# Fitting a minibinder to a peroxiredoxin

A phenylalanine on a helix of glutaredoxin-dependent peroxiredoxin, our target, lies against both the body and the tail of a 67-residue minibinder. All structures and outcomes described here are a model's predictions, plausible but unmeasured.

Target sequence: MPKAVTTAEFFGGRKVVLFGVPGAFTPTCSKDHLPGFVTAAAALKAKGVDEVACVAVNDAFVMGAWGESVGAGEGVRMLADGSAAFTKAAGLDQDLSEGGMGVRSQRYSMVVEDGVVKVLNVEPARGLTCSRADNILSLL

Starting binder: SNHVSPEERRMIEKMKRILLMMIKMVEKMLKENAGDDEKRRPLKKIKEMLMMMLQTLAFFQSPIEIA

Folding the sequences together gives this model.
């Protein structure tokens, strides 16, 4: 069952690596971005990261099914921002309505310590470059 | 909801709106200076700082769901 929390509850007192993706089950997200963080999760946690989390503008049922399909397991926590409330508040939204997806998240990765963003890598264009797991790992 | 008073919540929302407006202004300046790396470099740094402040406020009190 999905569990509703606030970002204060999830991020408070923790060091979290958070990455945002345009959507569950989409090609780059499914083939590269999420699997990259799944592969890197143990190394990130060995460097003091308490949680590795993926967020998208999708409901929790979709995010749960997606996490299972990629094998996220205990390595990557799947977070649903289905109403885009967090994503819009953070200024990380984008309009993908021409592709039939509506308001979605930009692609990014970040390091968050006790709710304070210490590192932020937002993709400047379509593609997966600065927001990859190996980039975050090199900065820790 | 969190332990934030209604007045504090209103203040945080005003701060978020101001930061969003400033970010949009910097984005417009970046578009206006396409190809000019010397002018774009400080603008990119300013945008990064503004985004980090905005995200910190968003991490304070936003709803999400654990799947």
């Amino acid at each position: 069952m999905p569990k509703a929390v606030t970002t204060a509850e999830f991020f408070g007192g923790r060091k979290v690596v958070l990455f945002g993706v345009p959507g569950a089950f989409t090609p780059t997200c499914s083939k590269d971005h999420l699997p990259g963080f799944v592969t890197a999760a143990a190394a990130l946690k060995a460097k003091g990261v308490d949680e590795v989390a993926c967020v998208a503008v999708n409901d929790a049922f979709v995010m749960g099914a997606w996490g299972e399909s990629v094998g996220a397991g205990e390595g990557v926590r799947m977070l649903a921002d289905g109403s885009a409330a967090f994503t819009k508040a953070a200024g990380l939204d984008q309009d993908l309505s021409e592709g039939g997806m509506g308001v979605r998240s930009q692609r990014y990765s970040m390091v968050v310590e006790d709710g304070v963003v210490k590192v932020l890598n937002v993709e400047p264009a379509r593609g997966l470059t600065c927001s990859r797991a190996d980039n975050i790992l090199s900065l820790l | 909801s969190n332990h934030v008073s209604p007045e504090e919540r209103r203040m945080i929302e005003k701060m978020k709106r101001i930061l969003l407006m400033m970010i949009k202004m910097v984005e417009k300046m970046l578009k206006e200076n396409a190809g000019d790396d010397e002018k774009r470099r400080p603008l990119k740094k300013i945008k990064e700082m503004l985004m980090m402040m905005l995200q910190t406020l968003a991490f304070f009190q936003s709803p999400i769901e654990i799947a």

The binder's second helix sets Phe59 in a hydrophobic pocket that includes this residue, target Phe86. Its tail then forms a short strand, making backbone hydrogen bonds with target Lys3, Val5, Met78 and Ala80. Each round makes substitutions in the best binder so far, called the parent, and compares the two.

## Round 1: Positions 59 and 60

Q: Would phenylalanine 59 to tyrosine, with phenylalanine 60 to tyrosine, loosen the binder's hold?

A: Yes, a looser hold is predicted, so the parent stays. Binder Phe59 nestles among target Phe11, Leu18, Phe86, Met110 and Val112, while binder Phe60 only grazes the surface. The variant cannot be placed reliably. Burying a hydroxyl in that oily pocket may be costly, but neither substitution is tested alone.

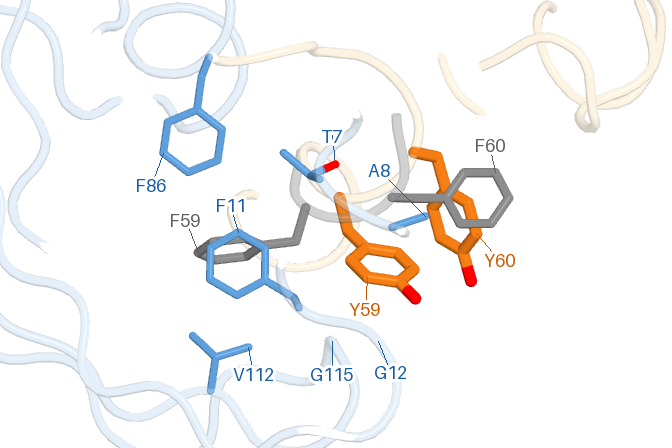
Tyrosines replacing Phe59 and Phe60 near target Thr7, Phe11 and Phe86, with old side chains gray, new ones orange and target residues blue. Here and below, any dashes link polar atoms that lie close in one sampled model; the description keeps to bonds found in a majority of the models.

## Round 2: Positions 59 and 62

Q: Should a variant with phenylalanine 59 to valine and serine 62 to leucine bind worse than the parent?

A: Yes, it is expected to bind worse and is dropped. In the parent, the loop residue Ser62 rests against target Thr7 and Phe86. No dependable pose emerges for the variant, though valine might underfill the pocket, or leucine crowd the loop.

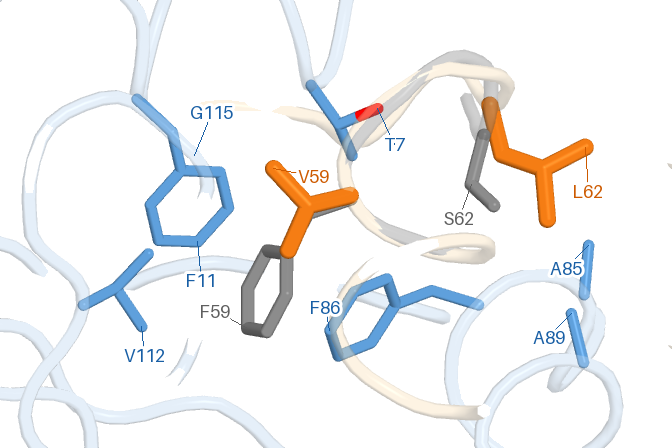
Valine and leucine replacing Phe59 and Ser62 near target Thr7, Phe11 and Phe86.

## Round 3: Position 20

Q: Does leucine 20 to lysine reduce predicted affinity?

A: No, it raises it, and this variant becomes the parent. On the binder's first helix, Leu20 only brushes target Lys88 and Gly91. Lysine hydrogen-bonds to the backbone of Lys88, which probably outweighs a contact lost between binder Ile64 and target Phe86.

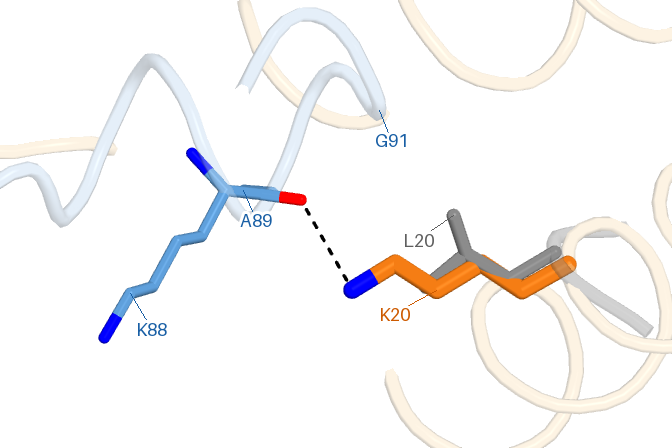
Lysine replacing Leu20 near target Lys88, Ala89 and Gly91.

## Round 4: Positions 59 and 62

Q: Would phenylalanine 59 to isoleucine, with serine 62 to threonine, compromise the hold?

A: Unlikely; the modelled hold is about the same, and the parent stays. Isoleucine still touches target Phe11, Phe86 and Val112 but loses Leu18, Met110 and Val117. Threonine preserves the backbone bonds to target Thr7. A smaller hydrophobic residue seems adequate in the pocket, at least in this pairing.

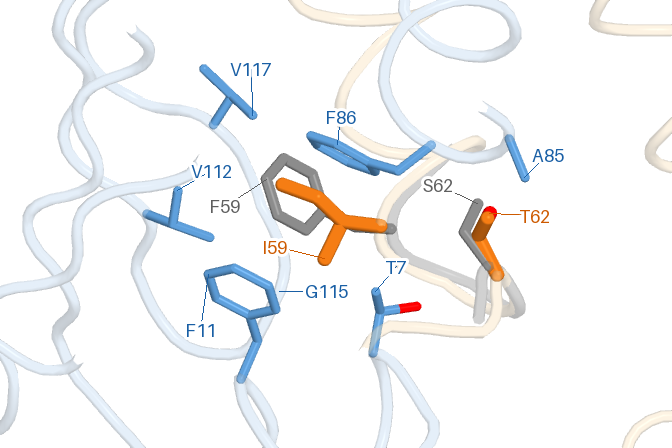
Isoleucine and threonine replacing Phe59 and Ser62 near target Thr7, Phe11 and Phe86.

## Round 5: Positions 16 and 55

Q: Should we expect worse binding from lysine 16 to methionine plus glutamine 55 to isoleucine?

A: No, predicted binding is far better, and both carry forward. On the second helix, Ile55 gives up glutamine's hydrogen bond to the target's Ala90 backbone, but keeps its packing and adds target Val117 and Leu120. On the first, Met16 settles against target Ala89, which lysine hardly reached. Covering more nonpolar surface probably explains the gain, though the credit cannot be divided.

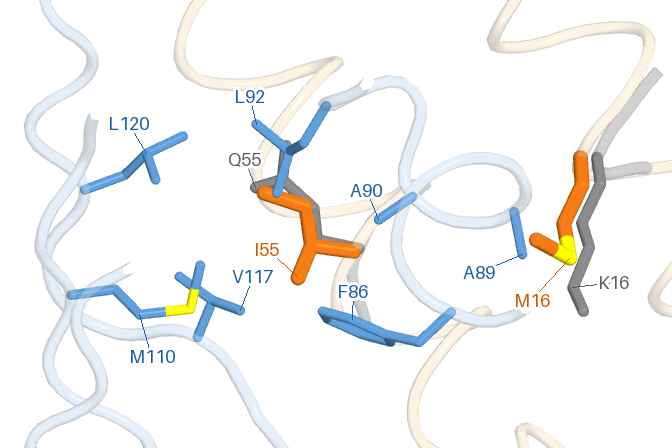
Methionine and isoleucine replacing Lys16 and Gln55 near target Ala89, Leu92, Val117 and Leu120.

## Round 6: Position 48

Q: Does glutamate 48 to threonine lower computed affinity?

A: No, it leaves it about level, so the parent stays. Either side chain on the second helix only skims target Leu120, apparently too lightly to matter.

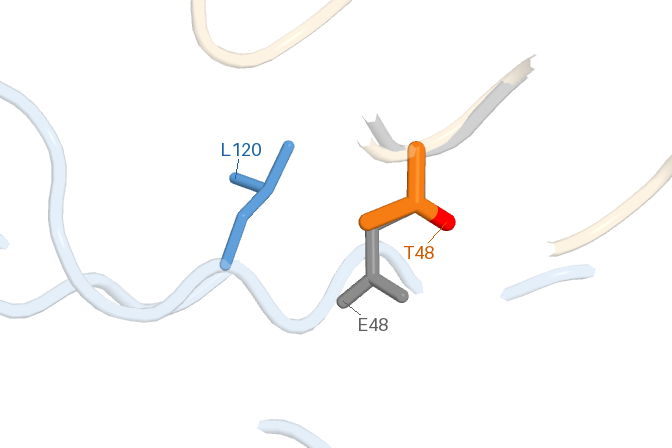
Threonine replacing Glu48 near target Leu120.

## Round 7: Position 56

Q: Would threonine 56 to serine weaken the binder's grip?

A: Probably not; the predicted grip is similar, and the parent is kept. Serine retains this helix position's hydrogen bond to the backbone of target Val117 but loses contact with Val116. Threonine's extra methyl group therefore seems dispensable.

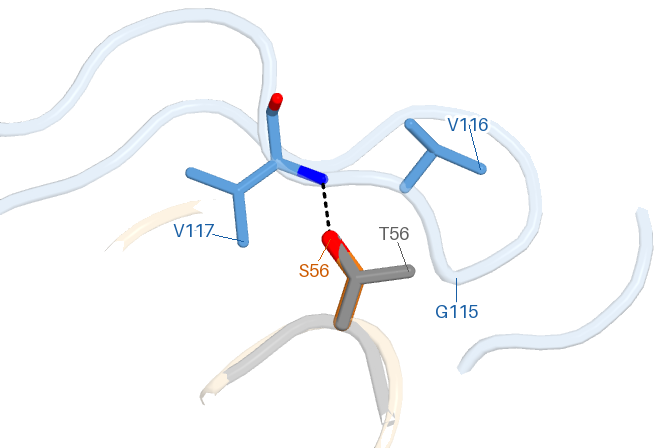
Serine replacing Thr56 near target Val116 and Val117.

## Round 8: Positions 62 and 64

Q: Should serine 62 to phenylalanine, with isoleucine 64 to valine, make a poorer binder?

A: Yes, it is predicted to bind worse and is set aside. Phe62 lies against target Ala85, Phe86 and Ala89 but forfeits the hydrogen bonds to Thr7. In the binder's strand, Val64 keeps its backbone bond but no longer packs against target Val5 and Thr7. Either loss could be responsible.

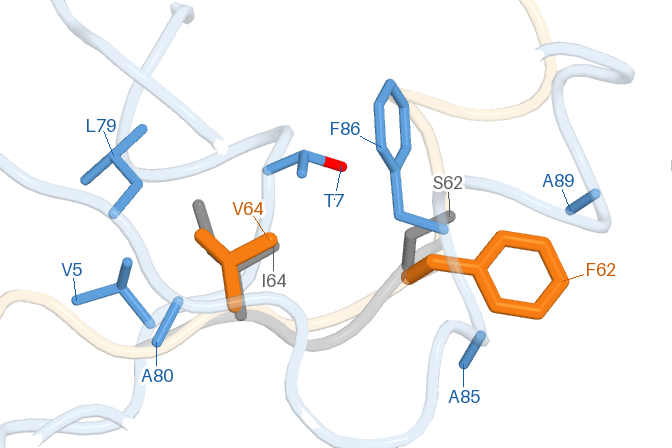
Phenylalanine and valine replacing Ser62 and Ile64 near target Val5, Thr7 and Phe86.

## Round 9: Positions 20, 55 and 64

Q: Do lysine 20 to tyrosine, isoleucine 55 to tyrosine and isoleucine 64 to aspartate reduce predicted affinity?

A: Yes, sharply, and the parent stays. With no trustworthy pose, we can only reason from the old contacts. Tyr20 may lose the bond to target Lys88, Tyr55 may crowd the patch around target Leu92, and Asp64 would bring a charge against hydrophobic target Val5 and Leu79.

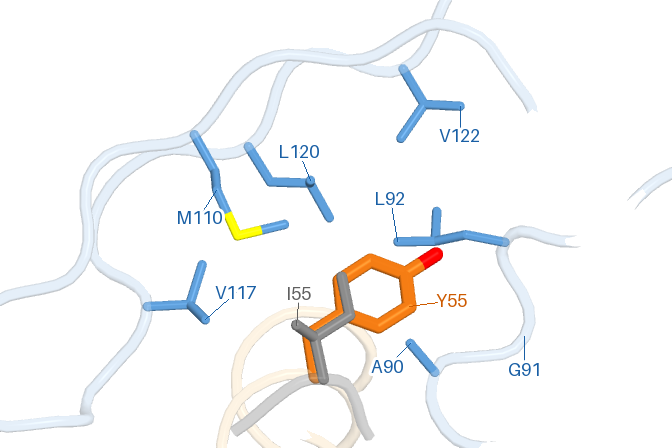
Tyrosine replacing Ile55 near target Leu92, Met110, Val117 and Leu120.

## Round 10: Positions 16, 56 and 65

Q: Would methionine 16 to phenylalanine, threonine 56 to valine and glutamate 65 to phenylalanine loosen the hold?

A: Yes, the modelled hold weakens, and none is kept. Phe16 still meets target Ala89, while Phe65 in the strand loses target Ala60. Val56 has no hydroxyl and loses the bond to target Val117 that both threonine and serine make. That is a plausible cause, though not an isolated one.

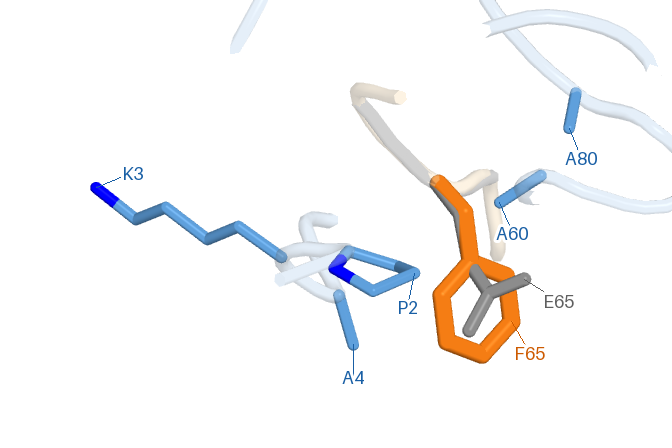
Phenylalanine replacing Glu65 near target Ala4, Ala60 and Ala80.

## Round 11: Positions 46 and 62

Q: Should a variant with isoleucine 46 to leucine and serine 62 to threonine bind worse?

A: No, it is expected to bind much like the parent, which stays. Position 46, on the second helix, has no lasting contact with the target either way. Thr62 keeps the backbone bonds to target Thr7 and adds a side-chain bond, with no evident benefit.

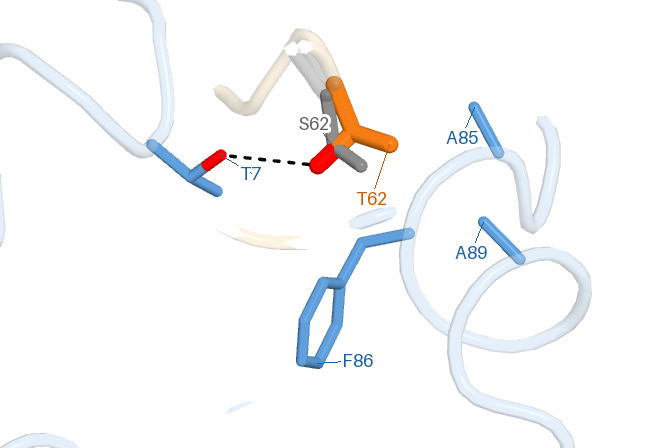
Threonine replacing Ser62 near target Thr7, Ala85 and Phe86.

## Round 12: Position 66

Q: Does isoleucine 66 to lysine reduce computed affinity?

A: Yes, it does, so isoleucine stays. From the binder's strand, Ile66 tucks against target Val5, Phe10 and Leu79. Lysine loses the last two and approaches the positively charged target Arg77. Poorer packing and repulsion probably both contribute, and binder Phe59 also sheds some contacts.

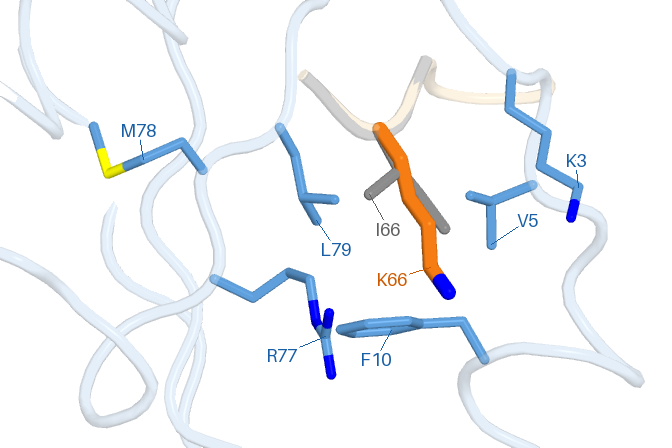
Lysine replacing Ile66 near target Val5, Phe10, Arg77 and Leu79.

## Round 13: Positions 66 and 67

Q: Would isoleucine 66 to valine, with alanine 67 to proline, compromise the grip?

A: Unlikely; the predicted grip hardly changes, and the parent remains. Val66 keeps target Lys3 and Val5 but loses Phe10 and Leu79. The terminal Pro67, lacking an amide hydrogen, loses the backbone bond to target Met78 while gaining contact with Gly64. The contacts do not explain why these losses cost so little.

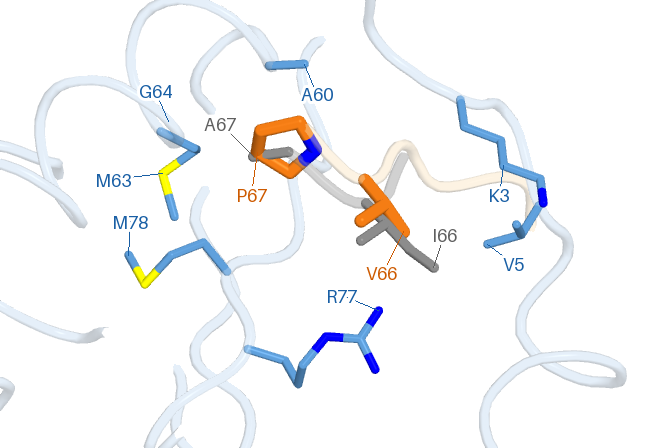
Valine and proline replacing Ile66 and Ala67 near target Val5, Gly64 and Met78.

## Round 14: Positions 48, 61 and 63

Q: Should glutamate 48 to threonine, glutamine 61 to isoleucine and proline 63 to aspartate together worsen binding?

A: No, predicted binding improves, and all three enter the parent. Thr48 still skims target Leu120, Ile61 at the helix end loses a faint contact with target Thr7, and Asp63 in the strand trades packing against target Ala85 for glancing contacts. Thr48 alone was neutral in round 6, which points toward the other two, but the contacts offer no explanation.

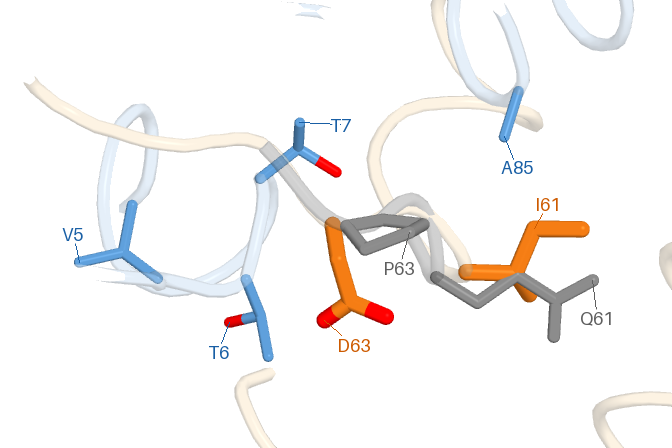
Isoleucine and aspartate replacing Gln61 and Pro63 near target Thr6, Thr7 and Ala85.

## Round 15: Position 65

Q: Does glutamate 65 to lysine lower predicted affinity?

A: No, it stays about the same, and glutamate is kept. Lysine exchanges contact with target Ala60 for Lys3, retaining Ala4 and the backbone bond to Ala80. Backbone pairing appears to matter more here than charge.

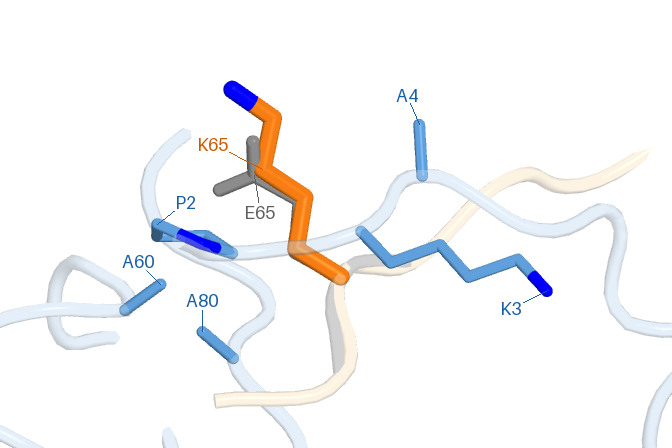
Lysine replacing Glu65 near target Lys3, Ala4 and Ala80.

## Round 16: Position 67

Q: Would alanine 67 to leucine weaken the hold?

A: Probably not; the computed hold is comparable, so the parent stays. Leucine gives up target Met63 and Met78, including the backbone bond, but keeps Ala60 and reaches Pro2 and Phe61. The new contacts may offset the lost ones.

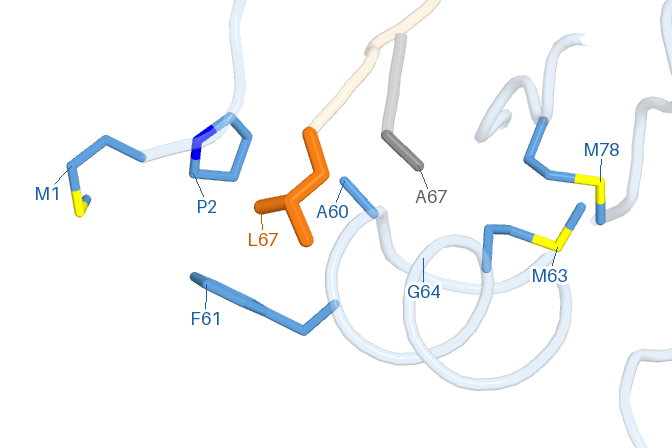
Leucine replacing Ala67 near target Pro2, Ala60, Phe61 and Met78.

## Round 17: Positions 63 and 66

Q: Should a variant with aspartate 63 to valine and isoleucine 66 to tyrosine bind worse than the parent?

A: Yes, it is predicted to bind far worse and is dropped. The tail shifts: Val63 now pairs with the backbone of target Val5, while Tyr66 leaves target Lys3, Val5, Phe10 and Leu79 for Gly64. Tyrosine may be too bulky for the old site, or valine may favor the new pairing.

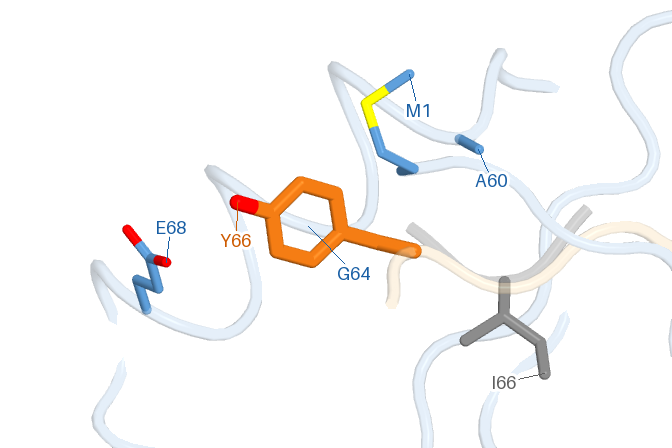
Tyrosine replacing Ile66 near target Ala60, Gly64 and Glu68, with the old binder laid onto the new pose.

## The best design

The round 14 variant comes out on top, with far better predicted binding than the start. It carries Met16, Lys20, Thr48, Ile55, Ile61 and Asp63.

Final binder: SNHVSPEERRMIEKMMRILKMMIKMVEKMLKENAGDDEKRRPLKKIKTMLMMMLITLAFFISDIEIA

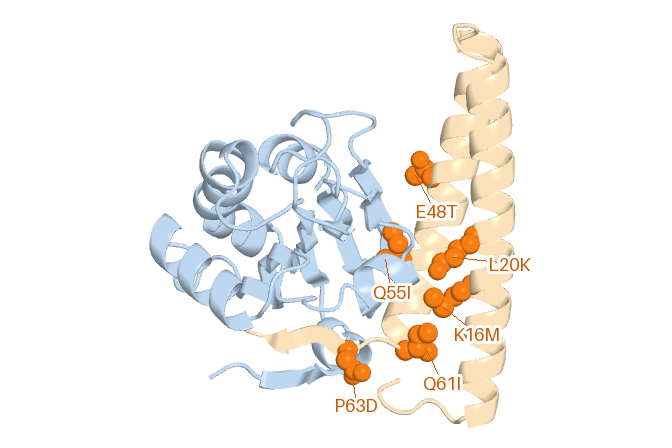
The final complex, with the target pale blue, the binder pale orange and side chains that differ from the start as orange spheres.

## What this target wants

Along the binder's helices, the predictions favor hydrophobic packing supported by hydrogen bonds to the target's backbone. Position 59 suits phenylalanine, or possibly isoleucine, in the pocket beside target Phe86. Ile55 and Met16 are favored as a pair, covering nonpolar surface around target Leu92 and Ala89. Lysine at 20 bonds to target Lys88, and a small hydroxyl side chain at 56 bonds to target Val117.

In the tail, they favor serine or threonine at 62, branched aliphatic side chains such as isoleucine at 64 and 66, and preserved strand pairing. Binder positions 46, 48, 65 and 67 tolerate at least some change.

The clearest thing to avoid is a positive charge at 66, beside target Arg77. Combined substitutions also warn, less directly, against tyrosine at 55, 59 or 66, valine at 56 or 59, a bulky residue at 62, and a smaller or charged one at 64.